User: The target is a cupin domain-containing protein from Alphaproteobacteria.

Target sequence: MTVRRIVAANRDGRSTVISDDTGLSNAFAHVPGFDPVLVWQTHTAHGIHPATSPVTGQSVVPSIGGTSMFVVTFPPDSVMTAPEFNPQAAGAEYGERLPGLAELFEAENPGMHTSHTVDYDIVIDGELWCELDDGEVHLKVGDVLIQHGTRHAWRNRGDKPATVMFVLLGIPPG

Starting nanobody, numbered sequentially like the target: QVQLVESGGGLVQAGGSLRLSCAASGSSISKYPMGWYRQAPGKQRELVAAIATSGTINYADSVKGRFTLSRDNAKNTVYLQMNSLKPEDTAVYYCNVASIFQYWGQGTQVTVSS

Backbone model:
């Protein structure tokens, strides 16, 4: 699934489409079928004004008061069982393409990570499993998971890709 | 959380056999793709054999026909039967979830003498 992104903003006091981009993708070379697209970010420094693009090298995890919106396609977990799969190269690619998020993944517990965000997660296509400390949740198309800074991992135990929209909200320290 | 303990390594003569075990706790192994990996001194860690959640098994070319991976869901254990062992099979062997980010414990040493 590719992403079409339409951005509307005010130009000379009128609501206007300011960009319309198709075929957005961030497909991994070392994790076939994994495509985590950062669609848009907001930052408090910009107010209501749109950013021109996500800033290269800045964390994909939102700043306090900001947001990050993703559309992520997850391949079946079985792609990591192929003999040619290189976990070191895949890990390096994760750090390169998802800076800020990659650093939150636990070295000793595969896939488990925690961000200081409230997350709105909705399954757009396929199905996915969210592993928590206490059990797991099986999510199907149209299901919504709301996460309040929870330690979790995403698992695709099926044989088909899954696509999920995530909106991460940057939350002040409590 | 899946916790994994490898066992069954040791010293064996070339042509011999060993059976490695990976006992899991904290979750059912049937929920995860599982792999056996090995690392020889000065070499990169490599996948030896892996089983997908579907039950499909993949082997590295260097071990096909000699090694057999099996899974016993009732015992929550994955096995690696290693036959016709060669000195080049000498390595530390690790069991893990087949994933991007992996934690590596101590593993189990397999040493194959000439």
């Amino acid at each position: 699934m590719t992403v079409r992104r339409i951005v509307a903003a005010n130009r000379d006091g009128r609501s206007t489409v300011i960009s319309d981009d198709t075929g957005l993708s961030n497909a991994f070379a070392h994790v076939p079928g994994f495509d985590p697209v950062l669609v848009w970010q907001t930052h408090t420094a910009h107010g209501i004004h749109p950013a021109t693009s996500p800033v290269t090298g800045q964390s994909v995890v939102p700043s306090i008061g900001g947001t990050s919106m993703f559309v992520v396609t997850f391949p079946p977990d079985s792609v990591m069982t192929a003999p040619e799969f290189n976990p070191q190269a895949a890990g390096a690619e994760y750090g390169e393409r998802l800076p800020g998020l990659a650093e939150l993944f636990e070295a000793e517990n595969p896939g488990m990570h925690t961000s200081h965000t409230v997350d709105y997660d909705i399954v757009i296509d396929g199905e996915l499993w969210c592993e928590l400390d206490d059990g797991e949740v099986h999510l199907k198309v149209g299901d919504v998971l709301i996460q309040h800074g929870t330690r979790h991992a995403w698992r695709n135990r099926g044989d088909k890709p899954a696509t999920v929209m995530f909106v991460l909200l940057g939350i002040p320290p409590g | 959380q899946v916790q994994l303990v490898e066992s069954g390594g040791g010293l064996v003569q070339a042509g011999g056999s060993l059976r490695l075990s990976c006992a899991a706790s904290g979750s059912s192994i049937s929920k995860y793709p599982m792999g056996w990996y090995r690392q020889a001194p000065g070499k990169q860690r490599e996948l030896v054999a892996a089983i997908a959640t579907s039950g499909t098994i993949n082997y590295a070319d260097s071990v096909k026909g000699r090694f057999t991976l099996s899974r016993d869901n009732a015992k929550n254990t994955v096995y690696l039967q290693m036959n016709s062992l060669k000195p080049e099979d000498t390595a530390v062997y690790y069991c893990n979830v087949a994933s991007i980010f992996q934690y590596w414990g101590q593993g189990t040493q397999v040493t194959v003498s000439s």

Advisor: All structures and changes in binding here come from a computer model's assessment of predicted interfaces, not from measurement.

User: What does Ser99→Ala do in the nanobody's CDR3?

Advisor: Ser99 only grazes the target's Met80, Phe85, Pro87 and Pro110. The mutation is predicted to be harmful. The variant has no reliable pose, and such faint contacts do not explain why. The starting design remains the template, the best design so far on which each step builds.

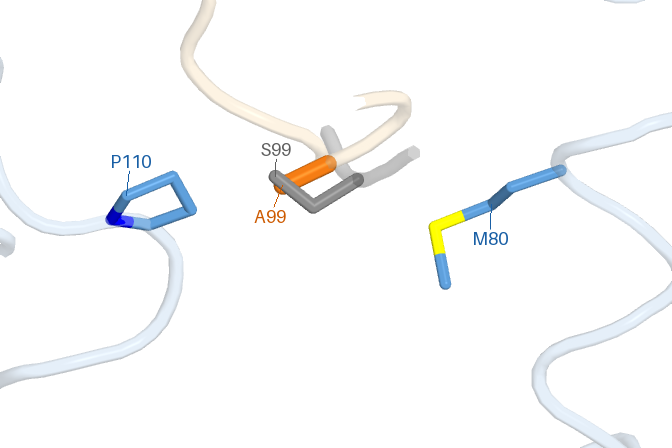
Ser99→Ala near target Met80 and Pro110, with the old side chain gray, the new one orange and target residues blue. Throughout, dashed lines are the polar contacts of just the one model drawn; the description keeps to bonds found in a majority of the models.

User: What about Pro33→Asn/Tyr103→Gln?

Advisor: Pro33 in CDR1 rests on target Asp77, and Tyr103 in CDR3 lies against target Ala107 and Glu108. This variant is more likely to bind, by the model, and becomes the template. Asn33 hydrogen-bonds to the Asp77 backbone and meets target Thr81, Gln103 makes little contact, and binder Ser99 settles against target Pro110. The new bond may explain the gain, though neither mutation is tested alone.

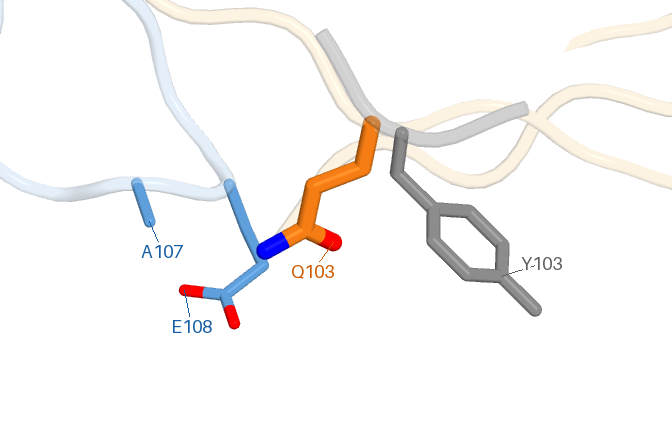
Tyr103→Gln beside target Ala107 and Glu108, with the old binder overlaid on the new pose.

User: And Ile100→Thr?

Advisor: Ile100 in CDR3 touches the target's Val31, Ala90 and Tyr94. Threonine is predicted to be harmful, so the template stands. No dependable pose emerges, but a hydroxyl probably suits this largely nonpolar patch poorly.

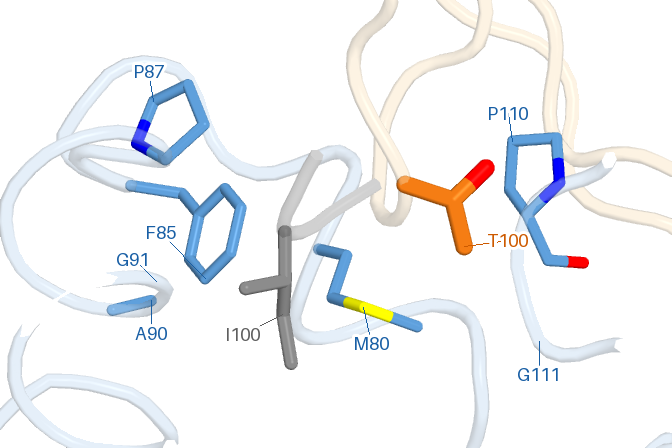
Ile100→Thr overlaid on the earlier pose, near target Met80, Phe85, Pro87 and Ala90.

User: How does Asn58→His fare?

Advisor: Asn58 in CDR2 sits against target Thr81 and hydrogen-bonds to it. By the model, the histidine variant is less likely to bind, and it is dropped. His58 keeps a bond to Thr81, adds one to its backbone and reaches target Ala82, so the contacts do not account for the loss.

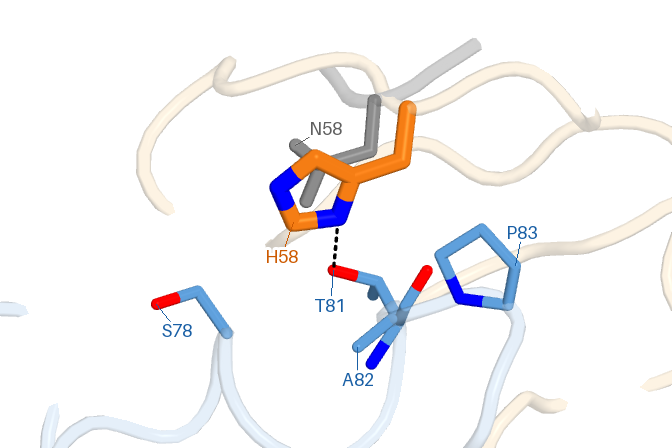
Asn58→His beside target Ser78, Thr81, Ala82 and Pro83.

User: What happens with Ile51→Phe/Ala52→Glu?

Advisor: In CDR2, Ile51 brushes target Thr81 and Ala52 rests on target Ser78. The pair is predicted to be very harmful and is not kept. The model cannot place this variant with confidence. Either larger side chain might crowd the loop, and glutamate may also be repelled by nearby target Asp77.

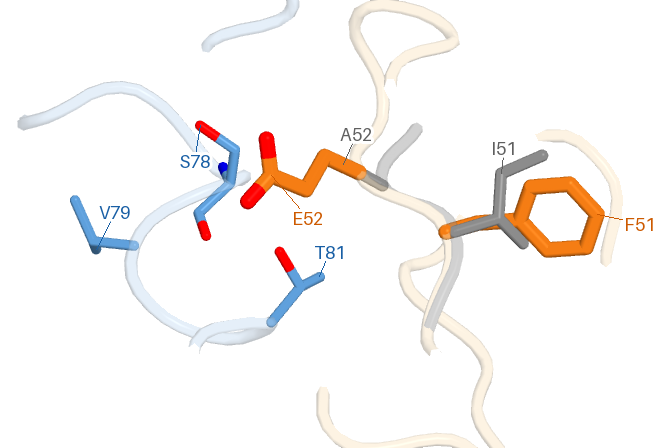
Ile51→Phe/Ala52→Glu overlaid on the earlier pose, by target Ser78, Val79 and Thr81.

User: What does Ile100→Ala do?

Advisor: Ile100 lies on the target's Val31, Ala90 and Tyr94. Shortening it is predicted to be harmless, with no clear gain, so the template keeps isoleucine. Ala100 still touches Ala90 and Tyr94, and binder Gln1 gains a hydrogen bond to target Glu108. Set beside threonine, this suggests that nonpolar character matters more than size here.

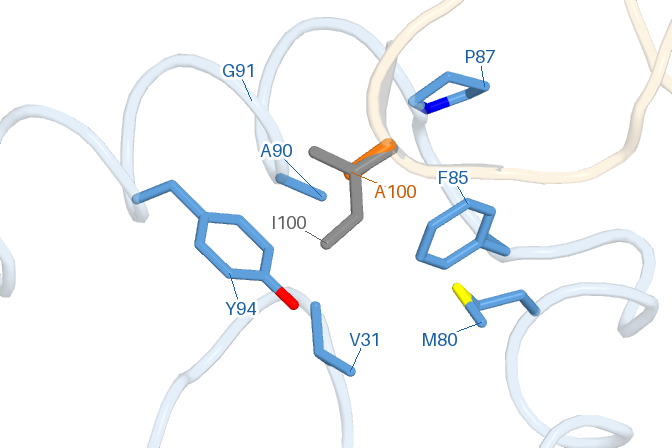
Ile100→Ala among target Val31, Ala90 and Tyr94.

User: And Ser54→Gly/Thr56→Gln?

Advisor: Both are in CDR2, where Ser54 skims target Arg157 and Thr56 has no lasting target contact. The variant is much more likely to bind, by the model, and becomes the template. Gln56 lies against target Ser78 and hydrogen-bonds to target Asp159 and the backbone of Arg157 and Gly158. Binder Ser30 also gains a backbone hydrogen bond to Arg157. Glutamine's longer reach probably engages this target loop, while glycine may let CDR2 adjust, but their shares cannot be separated.

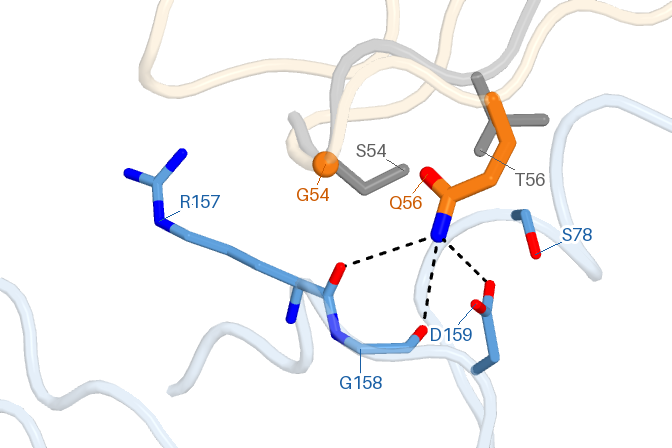
Ser54→Gly/Thr56→Gln with target Ser78, Arg157, Gly158 and Asp159.

User: What comes of Gly54→Asp?

Advisor: Gly54 has only glancing contact with target Arg157. Aspartate is predicted to be very harmful, and glycine stays. Despite its opposite charge, Asp54 forms no steady contact with the arginine. Binder Ile100 regains target Val31, but binder Ser30 and Lys31 lose backbone hydrogen bonds to target Arg157 and Arg155, and Lys31 no longer rests on target Glu131. The turn may need glycine's smallness or flexibility to keep neighboring CDR1 seated.

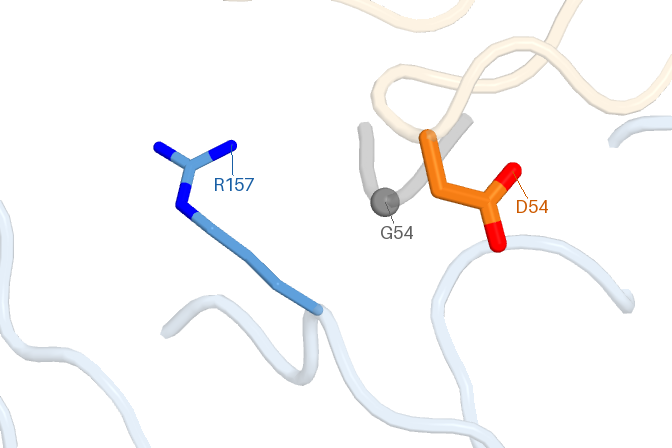
Gly54→Asp near target Arg157.

User: How about Asn33→Asp/Asn58→Asp?

Advisor: Both asparagines touch target Thr81, and Asn33 also contacts target Asp77 and bonds to its backbone. The model makes this variant far less likely to bind, so it is discarded. It has no trustworthy pose. Aspartate cannot donate asparagine's side-chain hydrogen bond, and negative charge near Asp77 is plausibly unfavorable, though either mutation could be responsible.

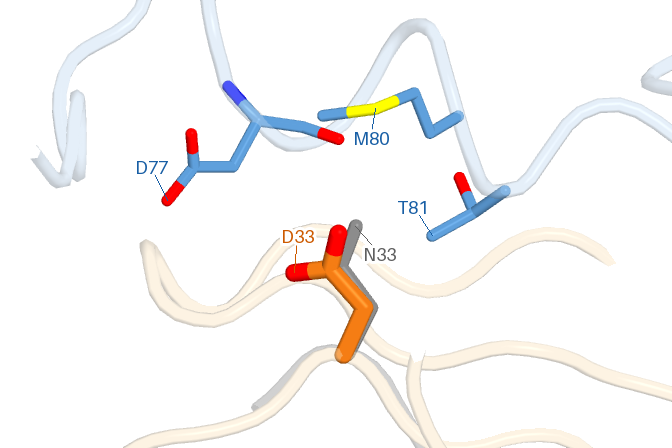
Asn33→Asp overlaid on the earlier pose, near target Asp77, Met80 and Thr81.

User: What does Phe101→Arg change?

Advisor: In the template, Phe101 of CDR3 hardly reaches target Ala107. Arginine is predicted to be helpful and is carried forward. It sits against Ala107, and binder Gln103 gains a hydrogen bond to the backbone of target Glu108. A flexible, positive side chain may suit this acidic loop, although no salt bridge appears.

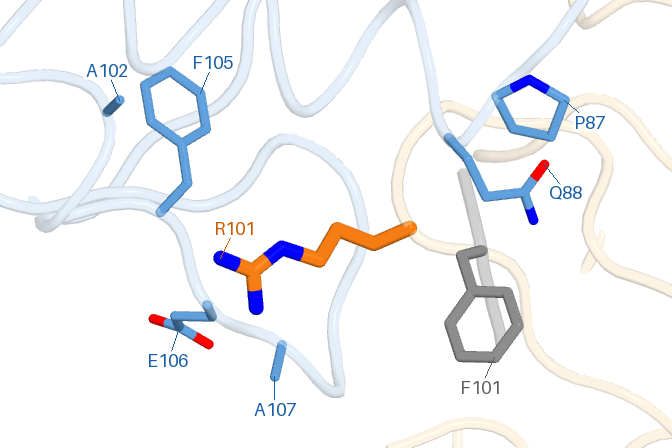
Phe101→Arg near target Phe105, Glu106 and Ala107.

User: And Tyr32→Thr/Val97→Ile?

Advisor: Tyr32 in CDR1 and Val97 in CDR3 both lean on target Pro110, and Tyr32 also meets target Arg155. This step is predicted to be very harmful, leaving the template unchanged. Ile97 retains Pro110, but Thr32 loses it and scarcely reaches Arg155. Binder Thr53 stops resting on target Asp77, and binder Gln103 loses its hydrogen bond. Removing the aromatic ring is a likely cause, though extra bulk at position 97 may contribute.

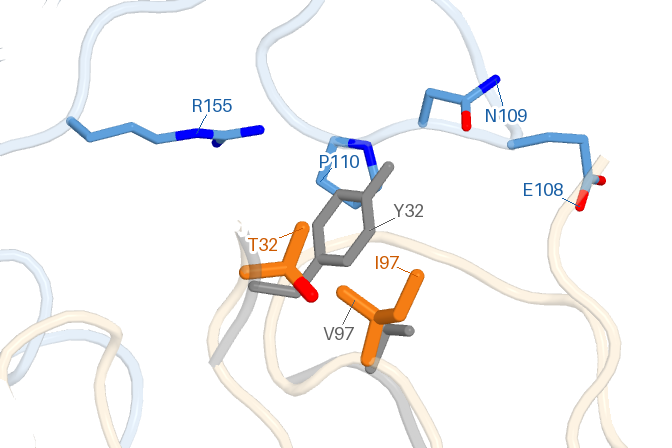
Tyr32→Thr/Val97→Ile with target Glu108, Pro110 and Arg155.

User: What about Tyr32→Lys/Asn33→Thr?

Advisor: Tyr32 spans target Pro110 and Arg155, while Asn33 engages target Asp77 and Thr81. With both replaced, the nanobody is much less likely to bind, by the model, and neither mutation is kept. Its pose is uncertain. Losing the ring and the amide together may deprive CDR1 of adjacent supports.

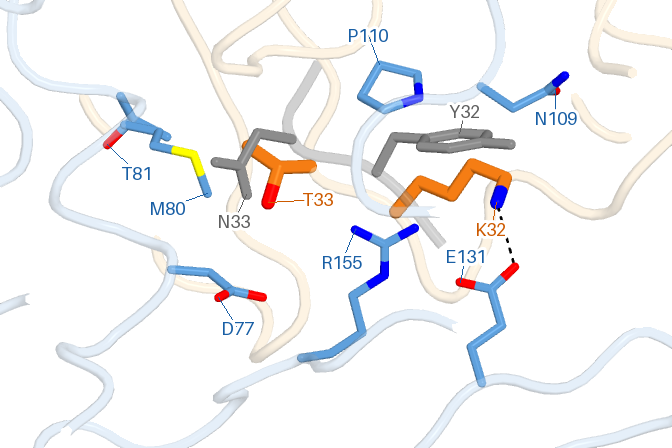
Tyr32→Lys/Asn33→Thr near target Asp77, Thr81, Pro110 and Arg155.

User: How does Gly54→Gln turn out?

Advisor: Gly54 just brushes target Arg157. Glutamine is predicted to be very harmful, so the template holds. No convincing pose is found. Since neutral glutamine and charged aspartate both fare badly, limited room or backbone geometry seems a better explanation than charge.

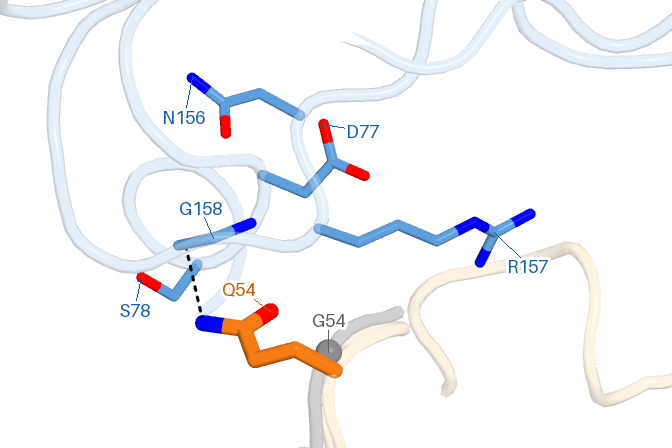
Gly54→Gln near target Asp77, Ser78 and Arg157.

User: What happens with Lys31→Leu/Arg101→Phe?

Advisor: Lys31 in CDR1 lies against target Glu131, forms a salt bridge with it and makes a backbone hydrogen bond to target Arg155. Arg101 touches target Ala107. By the model, this variant is less likely to bind, and it is set aside. The new residues keep those contacts except the salt bridge. Binder Gln56 and Gln103 lose their bonds to the backbone of target Arg157 and Glu108, and binder Thr53 eases off target Asp77. Undoing the helpful arginine could explain the drop alone, so the salt bridge's value stays uncertain.

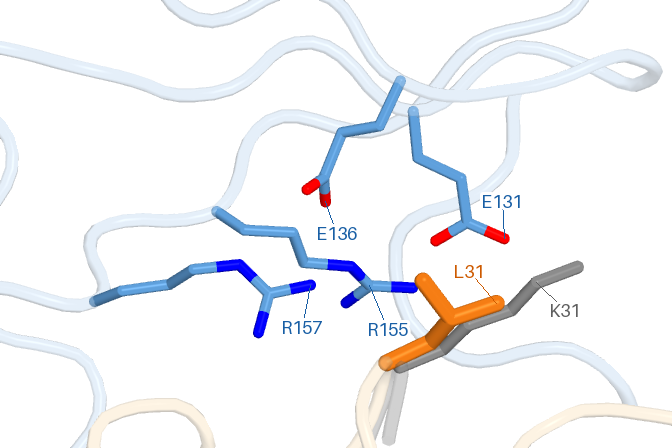
Lys31→Leu beside target Glu131, Arg155 and Arg157.

User: And Asn33→Thr/Arg101→Phe?

Advisor: Asn33 bonds to the backbone of target Asp77 and touches Thr81, while Arg101 rests on target Ala107. The combination is predicted to be very harmful and is dropped. Thr33 only grazes its partners, binder Thr53 no longer leans on Asp77, and binder Gln56 loses target Ser78 and Asp159. Phe101 finds target Tyr94 and Phe105, and binder Leu47 and Ala98 pick up target Thr81 and Met80. This added packing apparently cannot offset the loosened CDR1 and CDR2. The loss exceeds arginine's earlier gain, suggesting that Thr33 has its own cost.

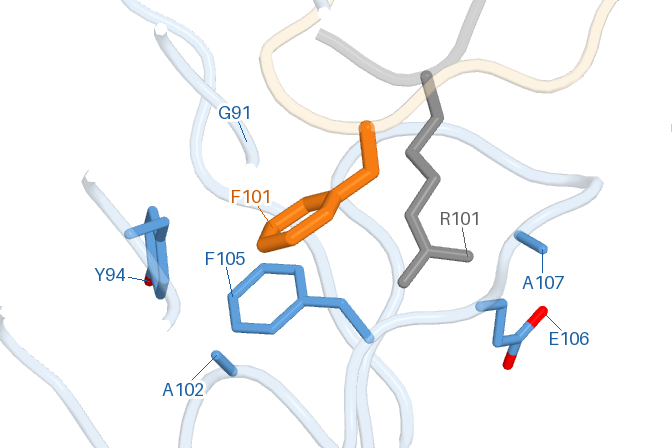
Arg101→Phe among target Tyr94, Phe105 and Ala107.

User: What does Ser99→Gly do?

Advisor: Ser99 now sits against target Pro110. Glycine is predicted to be harmless but no better, so serine stays. Gly99 only skims target Met80, Phe85 and Pro87, which suggests that the hydroxyl and the Pro110 contact are dispensable. Alanine's penalty, on an earlier template, remains unexplained.

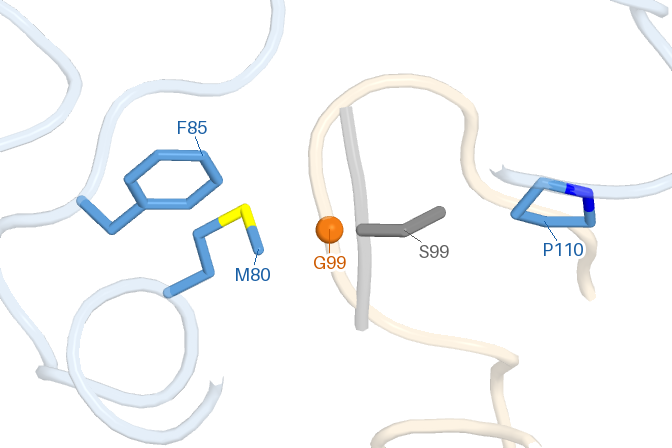
Ser99→Gly near target Met80, Phe85 and Pro110.

User: How about Asn33→Thr/Ile100→Thr?

Advisor: Asn33 engages target Asp77 and Thr81, and Ile100 lies on target Ala90 and Tyr94. The variant is far less likely to bind, by the model, and is not adopted. It cannot be placed reliably. Thr100 is already unfavorable alone, and losing Asn33's hydrogen bond probably adds to the damage.

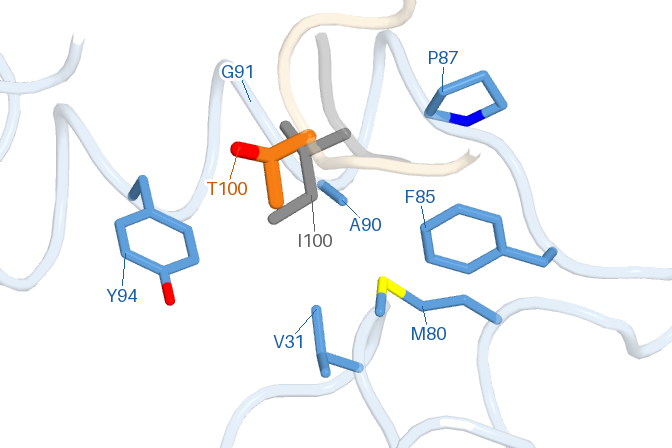
Ile100→Thr near target Val31, Ala90 and Tyr94.

User: Which design is best overall?

Advisor: It carries Pro33→Asn/Ser54→Gly/Thr56→Gln/Phe101→Arg/Tyr103→Gln. By the model, it is far more likely to bind than the start, and its interface is predicted with confidence.

Its sequence: QVQLVESGGGLVQAGGSLRLSCAASGSSISKYNMGWYRQAPGKQRELVAAIATGGQINYADSVKGRFTLSRDNAKNTVYLQMNSLKPEDTAVYYCNVASIRQQWGQGTQVTVSS

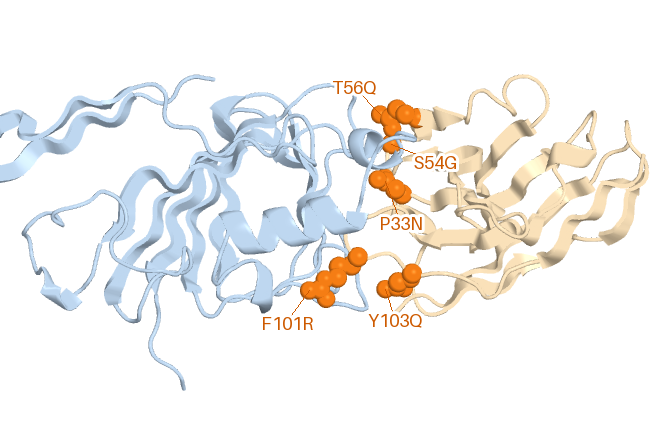
The whole final complex, with the target pale blue, the binder pale orange and side chains that differ from the start as orange spheres.

User: What does this target want from a binder?

Advisor: The predictions favor neutral amides that reach the target's backbone: binder Asn33 at target Asp77, and binder Gln56 at target Arg157 and Gly158, with glycine at binder position 54. They also favor keeping the aromatic Tyr32 against target Pro110 and Arg155, although the evidence for positions 32, 33 and 56 comes from paired mutations.

In CDR3, they favor a nonpolar residue at 100, either isoleucine or alanine, against target Ala90 and Tyr94. Arginine is preferred at 101 beside the target's acidic loop, where binder Gln103 adds a bond to the backbone. Position 99 accepts serine or glycine.

In the binder, the predictions argue against aspartate or glutamine at 54, threonine at 33 or 100, histidine at 58 and alanine at 99. They also disfavor aspartates together at 33 and 58, and phenylalanine at 51 combined with glutamate at 52.